The target was a Hint domain-containing protein.

Target sequence: MVTVVNLPNVGYRSCKFHPIQPRDTGRMEGRRTESQKFGTPYWVGTWETTALELPAFGLVEAFEMAAGDNGEVFAAYDASRPRPVLQDSGSPLSGVKALGGVFNGDAVLQSISNPLLIAVSGLPALFKLSVGDYVEVRKSPTVRSLHRIQANATANESGVVSLPIRYALDLQTFTLPCTVHFEKPSCLMQIDPGSYEARKELVYREASWSATEVFFS

Starting minibinder sequence: HHLPEDMLEAMFALAEQIEAGEAAGEKDPVARAAGENAAEVLRNMLEMLSPEEREQFMRALRERRQ

Computed backbone of the complex, before any changes:
């Protein structure tokens, strides 16, 4: 059974988070170079913590022991944009769904007939999503797909919204029912071997690491 | 500037959702509301585009309908 570890809940001074589209670069007609897409896109990330006092750094050490070279995966999110920008009060998402019930950032995938457009329900009325916000479609704790929203969109009075996404959702893997996540929307990553570094000051600690998306079926 | 192909396909998907909501009418209020939301999202996408990109979409939409 794959165990999913959380990114440590500490301060980050930087986070690089971007997708990689695999390409096969070849030569054609002598001096020309061509690039051709192959395989699925995947995410890569780099995290650098702020200067942490020893109790907070203990969370980073526990994370490294669980997710480092031991092979545990972690739920990776862009620490610079942990929730929709127009809904980010500085605290985890909260409120009430349009059709009732507590909202915690989790919603429902309503339809999946198109790999580039998802319909989401179970949102608060008028919940605002912006270009560049992240959205995660989750089939199971170990089967997640992370995307970026391509247009501003506002949920209607029934808490339903259409979201154009990049990249395409894999409709072979992601069949209903799925959940949709807007609070620390994540993909699964493994820490790149040898990338974890810790800098120990007299009373403060800092750490950094990089990671690459992994996929489970 | 040219629209990426996947963005153009997402915009066509929104247009289809709008048409489905119009066809559903009052018989399926959920589908109608989803279509109205899709229209709002498509309008937001168009507002982000350059005039050249809007014309590209409009031309492609006309060709698709004909």
């Amino acid at each position: 059974m794959v165990t999913v570890v959380n990114l440590p809940n500490v301060g980050y001074r930087s986070c690089k988070f971007h997708p990689i589209q695999p390409r096969d670069t070849g030569r054609m007609e002598g001096r020309r170079t061509e690039s051709q897409k192959f395989g699925t896109p995947y995410w890569v990330g780099t995290w650098e913590t702020t200067a942490l006092e020893l109790p907070a750094f203990g969370l980073v050490e526990a994370f490294e022991m669980a997710a480092g070279d031991n092979g545990e995966v972690f739920a990776a999110y862009d620490a610079s944009r942990p929730r929709p920008v127009l809904q980010d009060s500085g605290s985890p998402l909260s409120g009430v769904k349009a059709l009732g019930g507590v909202f915690n950032g989790d919603a429902v995938l309503q339809s999946i007939s198109n790999p580039l457009l998802i319909a989401v329900s179970g949102l608060p009325a008028l919940f605002k999503l912006s270009v560049g916000d992240y959205v995660e479609v989750r089939k199971s704790p170990t089967v997640r797909s992370l995307h970026r929203i391509q247009a501003n969109a506002t949920a209607n009075e029934s808490g339903v919204v259409s979201l154009p996404i990049r990249y395409a959702l894999d409709l072979q893997t992601f069949t209903l029912p799925c959940t949709v996540h807007f609070e620390k929307p994540s993909c699964l990553m493994q820490i790149d071997p040898g990338s974890y570094e810790a800098r120990k000051e007299l009373v403060y600690r800092e750490a950094s690491w990089s990671a690459t998306e992994v996929f489970f079926s | 500037h040219h629209l990426p192909e996947d963005m153009l396909e997402a915009m066509f998907a929104l247009a289809e959702q709008i048409e489905a909501g119009e066809a559903a009418g009052e018989k399926d209020p959920v589908a109608r509301a989803a279509g109205e939301n899709a229209a709002e999202v498509l309008r937001n996408m168009l507002e982000m585009l350059s005039p050249e990109e809007r014309e590209q979409f409009m031309r492609a939409l006309r060709e698709r309908r004909q």

All structures, and the effect of every replacement, were inferred from computational predictions rather than measured.

The first variant changed Asn44 to Glu in the binder's second helix. The asparagine lay against the target's Asn152 and hydrogen-bonded to its backbone. The replacement was predicted to be deleterious. Glutamate lost the hydrogen bond and only grazed Asn152, while the binder's Ala13 slipped off the target's Asn114. An amide can donate a hydrogen bond and a carboxylate cannot, which may explain the loss.

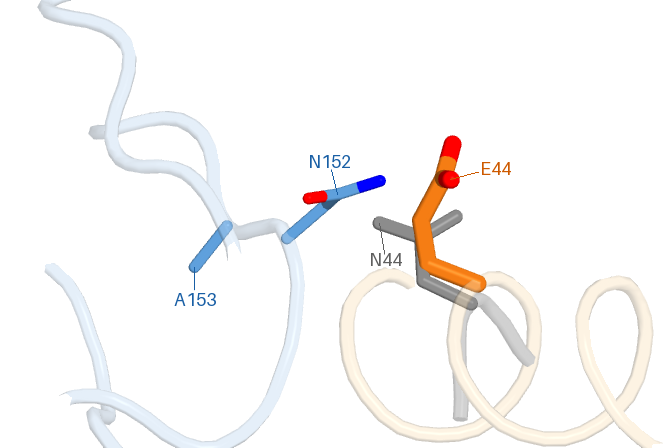
Asn44 to Glu, with the old side chain in gray, the new one in orange and the target's Asn152 and Ala153 in blue. In every panel, a dashed line is a polar contact in that particular model; the description keeps to bonds found in a majority of the models.

In the first helix, Gln17 to Asp replaced a side chain that hydrogen-bonded to the target's Ser162. This variant scored above the starting design and became the parent sequence, the one on which further changes were built. Aspartate bonded to the target's Ser113 instead. A serine hydroxyl is a good partner for a carboxylate, and the shorter side chain may also have had less flexibility to give up on binding.

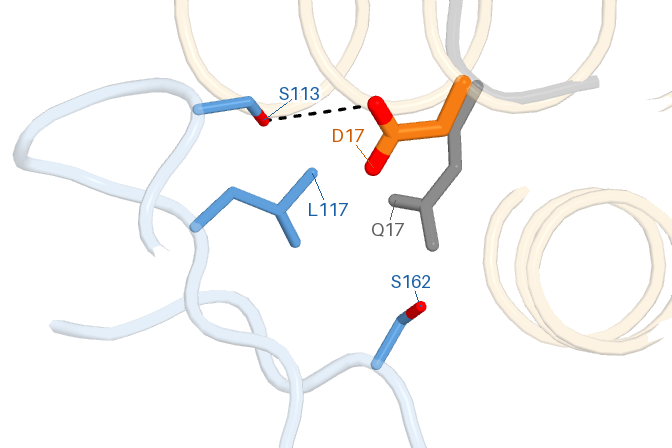
Gln17 to Asp, with the target's Ser113, Leu117 and Ser162.

Ala10 to Ile enlarged a first-helix residue that only brushed the target's Leu116, Leu117 and Pro164. It ranked lower than the parent sequence. Isoleucine did settle against Leu116 and Pro164, but the binder's Ala13 and Met48 lost their respective contacts with the target's Asn114 and Val131. The added bulk probably bought local packing at the expense of the fit elsewhere.

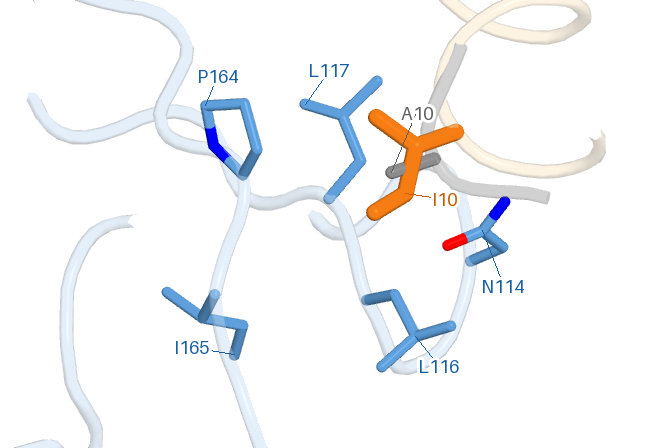
Ala10 to Ile, near the target's Leu116, Leu117 and Pro164.

Asn44 to Tyr put an aromatic ring in place of the amide bonded to the backbone of the target's Asn152. This was predicted to be severely damaging, and the binder could no longer be placed reliably on the target. Together with the glutamate result, it suggested that the site needed a compact amide positioned to reach the backbone.

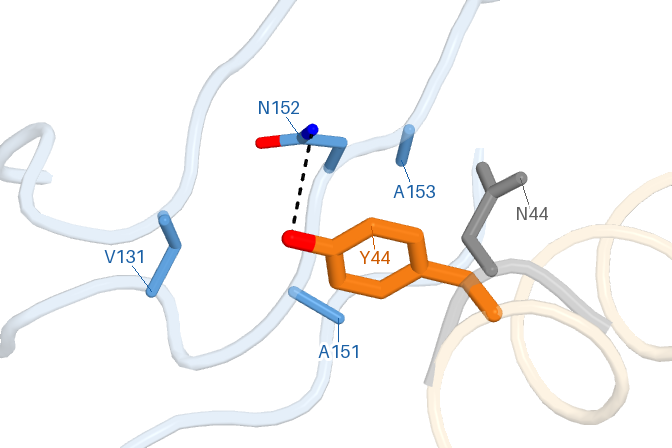
Asn44 to Tyr, with the target's Val131, Ala151, Asn152 and Ala153.

Glu9 to Arg reversed the charge of a first-helix residue that, in the parent sequence, made only glancing contact with the target's Asn114 and Leu116. The variant scored below that sequence. Arginine rested against Leu116, so the contacts alone did not explain the decline.

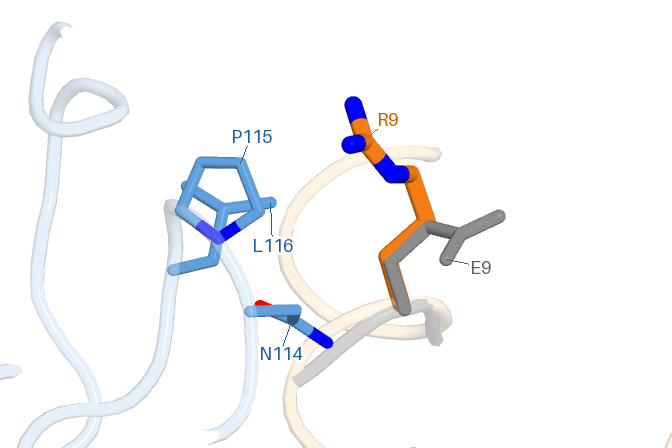
Glu9 to Arg, beside the target's Asn114, Pro115 and Leu116.

One turn along the helix, Ala13 to Lys replaced a methyl group that sat against the target's Asn114 and Leu117. The change was predicted to destabilize the complex greatly, and no dependable binding arrangement emerged. Most likely the helix ran too close to the target here to accommodate a long, charged side chain.

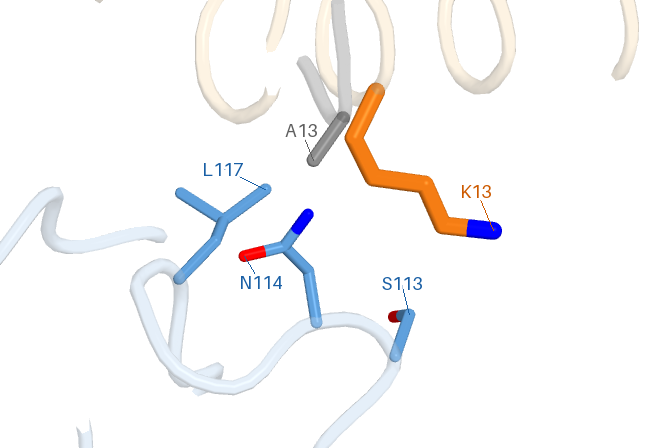
Ala13 to Lys, with the target's Ser113, Asn114 and Leu117.

Leu14 to Met altered the neighboring binder residue, which made a hydrophobic contact with the target's Leu117. It ranked far lower than the parent sequence and left the binder's position uncertain. Methionine is also nonpolar and similar in size, so the branched shape of leucine may have mattered as much as its hydrophobicity.

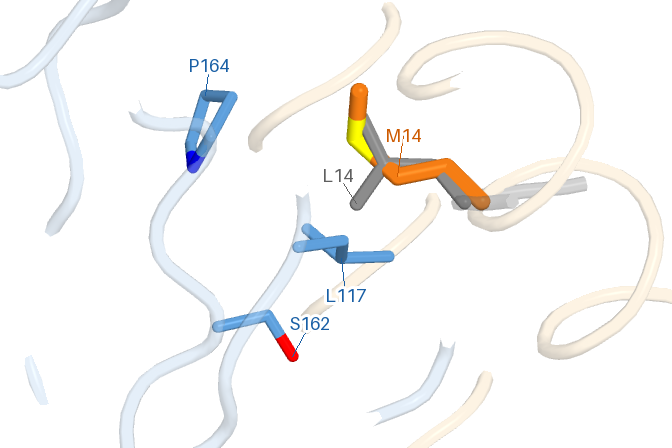
Leu14 to Met, with the target's Leu117, Ser162 and Pro164.

Leu14 to Phe offered an aromatic ring to the same contact with the target's Leu117. The replacement was predicted to be strongly deleterious, and it yielded no trustworthy model of the complex. Apparently neither a flexible chain nor a broad, flat ring could reproduce the fit of one leucine against another.

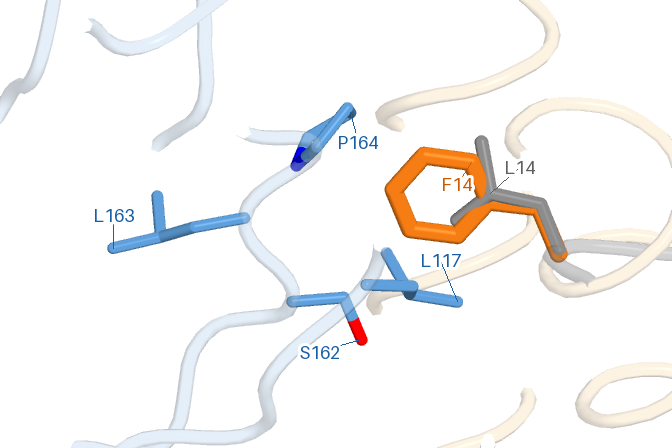
Leu14 to Phe, superimposed on the parent's pose, with the target's Leu117, Ser162, Leu163 and Pro164.

Ala13 to Ser added a hydroxyl to the methyl group lying against the target's Asn114 and Leu117. This variant scored far below the parent sequence. Serine only skimmed those residues and the adjacent Ser113. As with lysine, there may have been too little room, and a hydroxyl is also costly to bury without a hydrogen-bond partner.

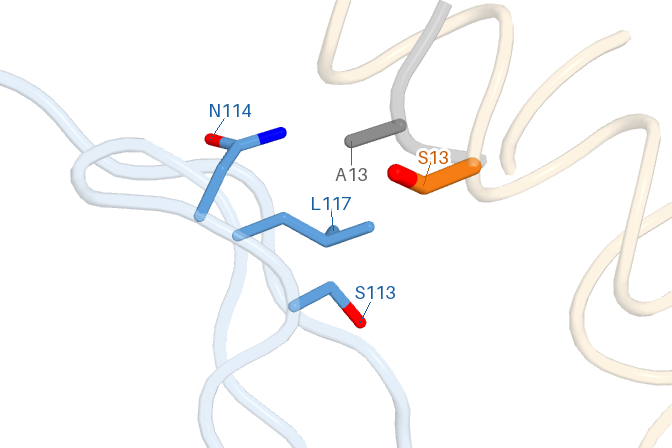
Ala13 to Ser, near the target's Ser113, Asn114 and Leu117.

Ala10 to Leu returned to the alanine that lightly touched the target's Leu116, Leu117 and Pro164. It was predicted to be highly damaging, with no well-defined placement of the binder. Leucine suits helices well, so crowding at the interface seemed the likelier cause, in keeping with the isoleucine variant.

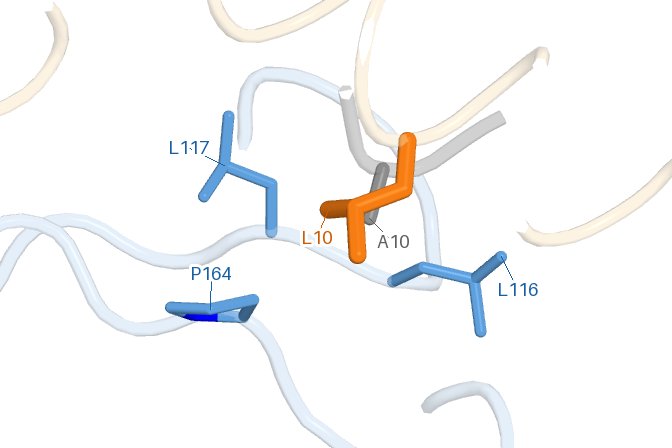
Ala10 to Leu, with the target's Leu116, Leu117 and Pro164.

In the second helix, Ala33 to Thr changed a residue in marginal contact with the target's Asn156. The variant ranked much lower than the parent sequence, and its docking was too uncertain to interpret. The alanine's slight contact did not account for so large an effect, although threonine is bulkier and less favorable in a helix.

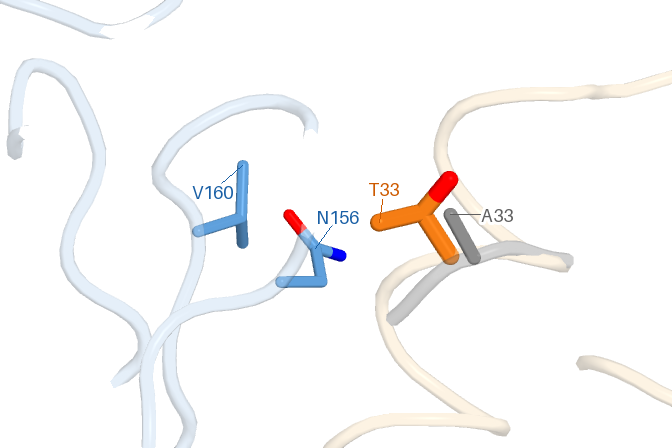
Ala33 to Thr, overlaid on the parent's pose, with the target's Asn156 and Val160.

Ala33 to Tyr put a much larger side chain at that same spot beside the target's Asn156. It was predicted to destabilize the complex severely, again without a reliable bound structure. Since two quite different side chains fared alike, alanine was perhaps valuable simply for being small and helix-friendly.

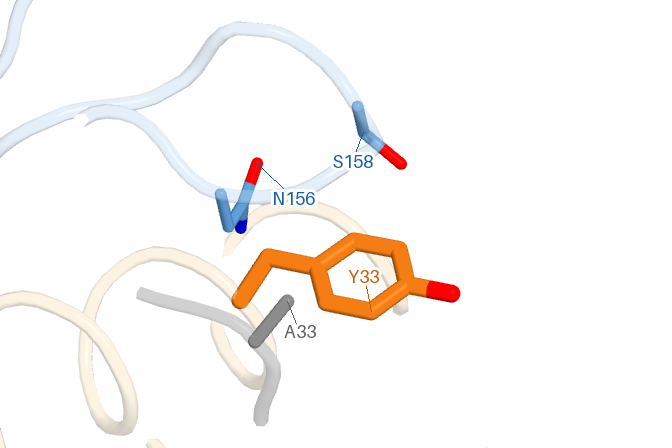
Ala33 to Tyr, with the target's Asn156 and Ser158.

Ala13 to Gly removed the methyl group that met the target's Asn114 and Leu117. The replacement was predicted to be beneficial, and it joined Asp17 in the parent sequence. Glycine itself hardly touched either residue, but the binder's Glu9 gained a backbone hydrogen bond with Asn114, and its Ala10 now nestled against the target's Leu116 and Pro164. Glycine usually costs helix stability, yet here it probably let the helix sit closer, which would also explain why serine and lysine fared so poorly.

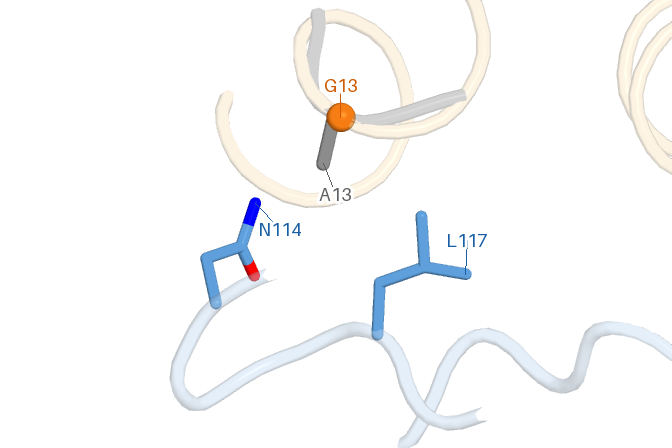
Ala13 to Gly, with the target's Asn114 and Leu117.

Ala10 to Ile was then tried in the Gly13 background, where the alanine lay directly against the target's Leu116 and Pro164. It scored far below the new parent sequence. Isoleucine kept both contacts, the binder's Ala33 gained a backbone hydrogen bond with the target's Asn156, and its Asn37 met the target's Val161, but its Met48 parted from the target's Val131. Such distant changes suggested that the extra bulk had shifted the whole binder, perhaps at greater cost now that the first helix fitted more snugly.

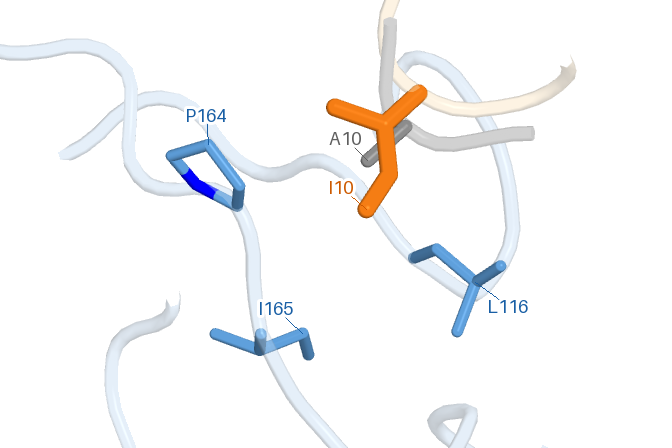
Ala10 to Ile in the Gly13 background, with the target's Leu116, Pro164 and Ile165.

Val41 to Ala trimmed a second-helix side chain that rested on the target's Ala153 and Pro164. The change was predicted to be very damaging, and no convincing bound arrangement remained. Valine's methyl groups presumably filled a nonpolar space that alanine could not reach across.

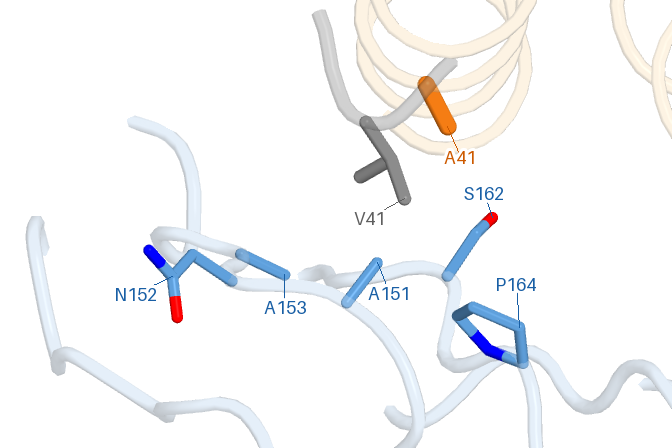
Val41 to Ala, with target residues including Ala153 and Pro164.

Asn37 to Gln lengthened a binder side chain whose amide hydrogen-bonded to the target backbone at Thr154 and Ser162. It ranked lower than the parent sequence. Glutamine kept the bond to Thr154 but lost the one to Ser162, although the binder's Val41 now contacted that serine. The extra methylene probably carried the amide past the point from which it could bridge the two strands.

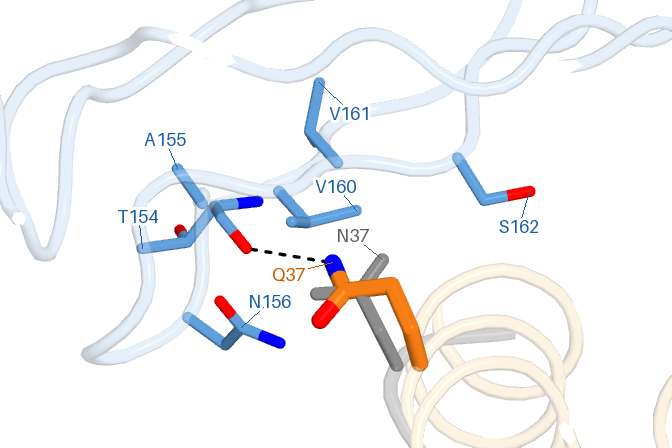
Asn37 to Gln, with target residues including Thr154, Val160, Val161 and Ser162.

Ala34 to Ile enlarged a second-helix residue that scarcely reached the target's Ser162. This was predicted to be advantageous and was carried forward with Gly13 and Asp17. Isoleucine packed against the target's Ala119, and the binder's Val30 met the target's Gln110. The binder's Asn37 also gained a hydrogen bond to the target backbone at Val160 and a contact with Val161. Filling spare room at this end of the helix apparently outweighed the loss of contact between the binder's Met48 and the target's Val131 at the other.

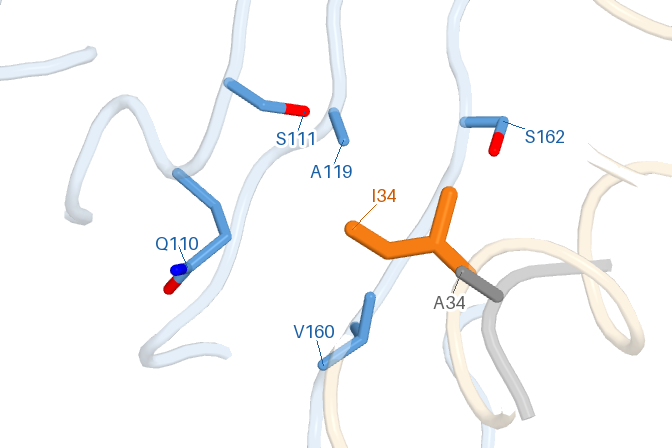
Ala34 to Ile, with the target's Gln110, Ser111, Ala119, Val160 and Ser162.

Asn37 to Phe replaced the amide that now bonded to the target backbone at Thr154, Val160 and Ser162 and lay against Val161. The variant scored far below the parent sequence, and its position on the target could not be established. A phenyl ring cannot supply those hydrogen bonds and was probably too large for the site as well.

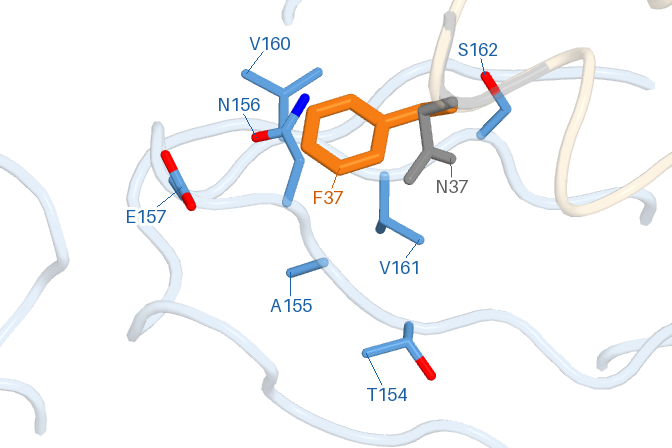
Asn37 to Phe, superimposed on the parent's pose, with target residues including Thr154, Val160, Val161 and Ser162.

The best design thus combined Ala13 to Gly, Gln17 to Asp and Ala34 to Ile. It ranked far higher than the starting design, and its interface was predicted with confidence.

Final sequence: HHLPEDMLEAMFGLAEDIEAGEAAGEKDPVARAIGENAAEVLRNMLEMLSPEEREQFMRALRERRQ

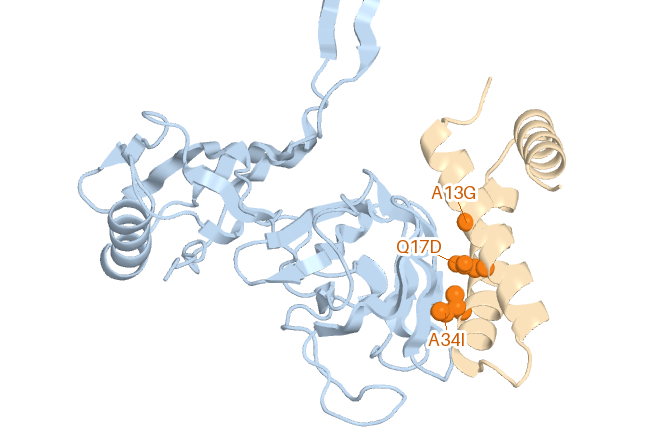
The whole final complex, with the target in pale blue, the binder in pale orange and the side chains that differ from the start as orange spheres.

Taken together, the predictions favored a binder whose first helix lay close against the target from Ser113 to Leu117. That meant very small residues at binder positions 10 and 13, alanine and glycine respectively, with Leu14 against the target's Leu117 and Asp17 hydrogen-bonded to its Ser113. The binder's Asp6 and Glu9 also leaned on the target's Leu116, and glutamate was preferred to arginine at position 9.

On the second helix, they favored branched hydrophobic residues at positions 34 and 41, isoleucine on the target's Ala119 and valine on its Ala153 and Pro164. These alternated with asparagines at 37 and 44, whose short amides bonded to the target's backbone. The binder's Val30 and Met45 added packing but were never varied. The predictions argued against enlarging positions 10, 13 or 33, reshaping Leu14, shrinking Val41, or exchanging either asparagine for a longer or aromatic side chain. Added bulk was favored only at position 34, where it found a nonpolar partner and left the backbone hydrogen bonds intact.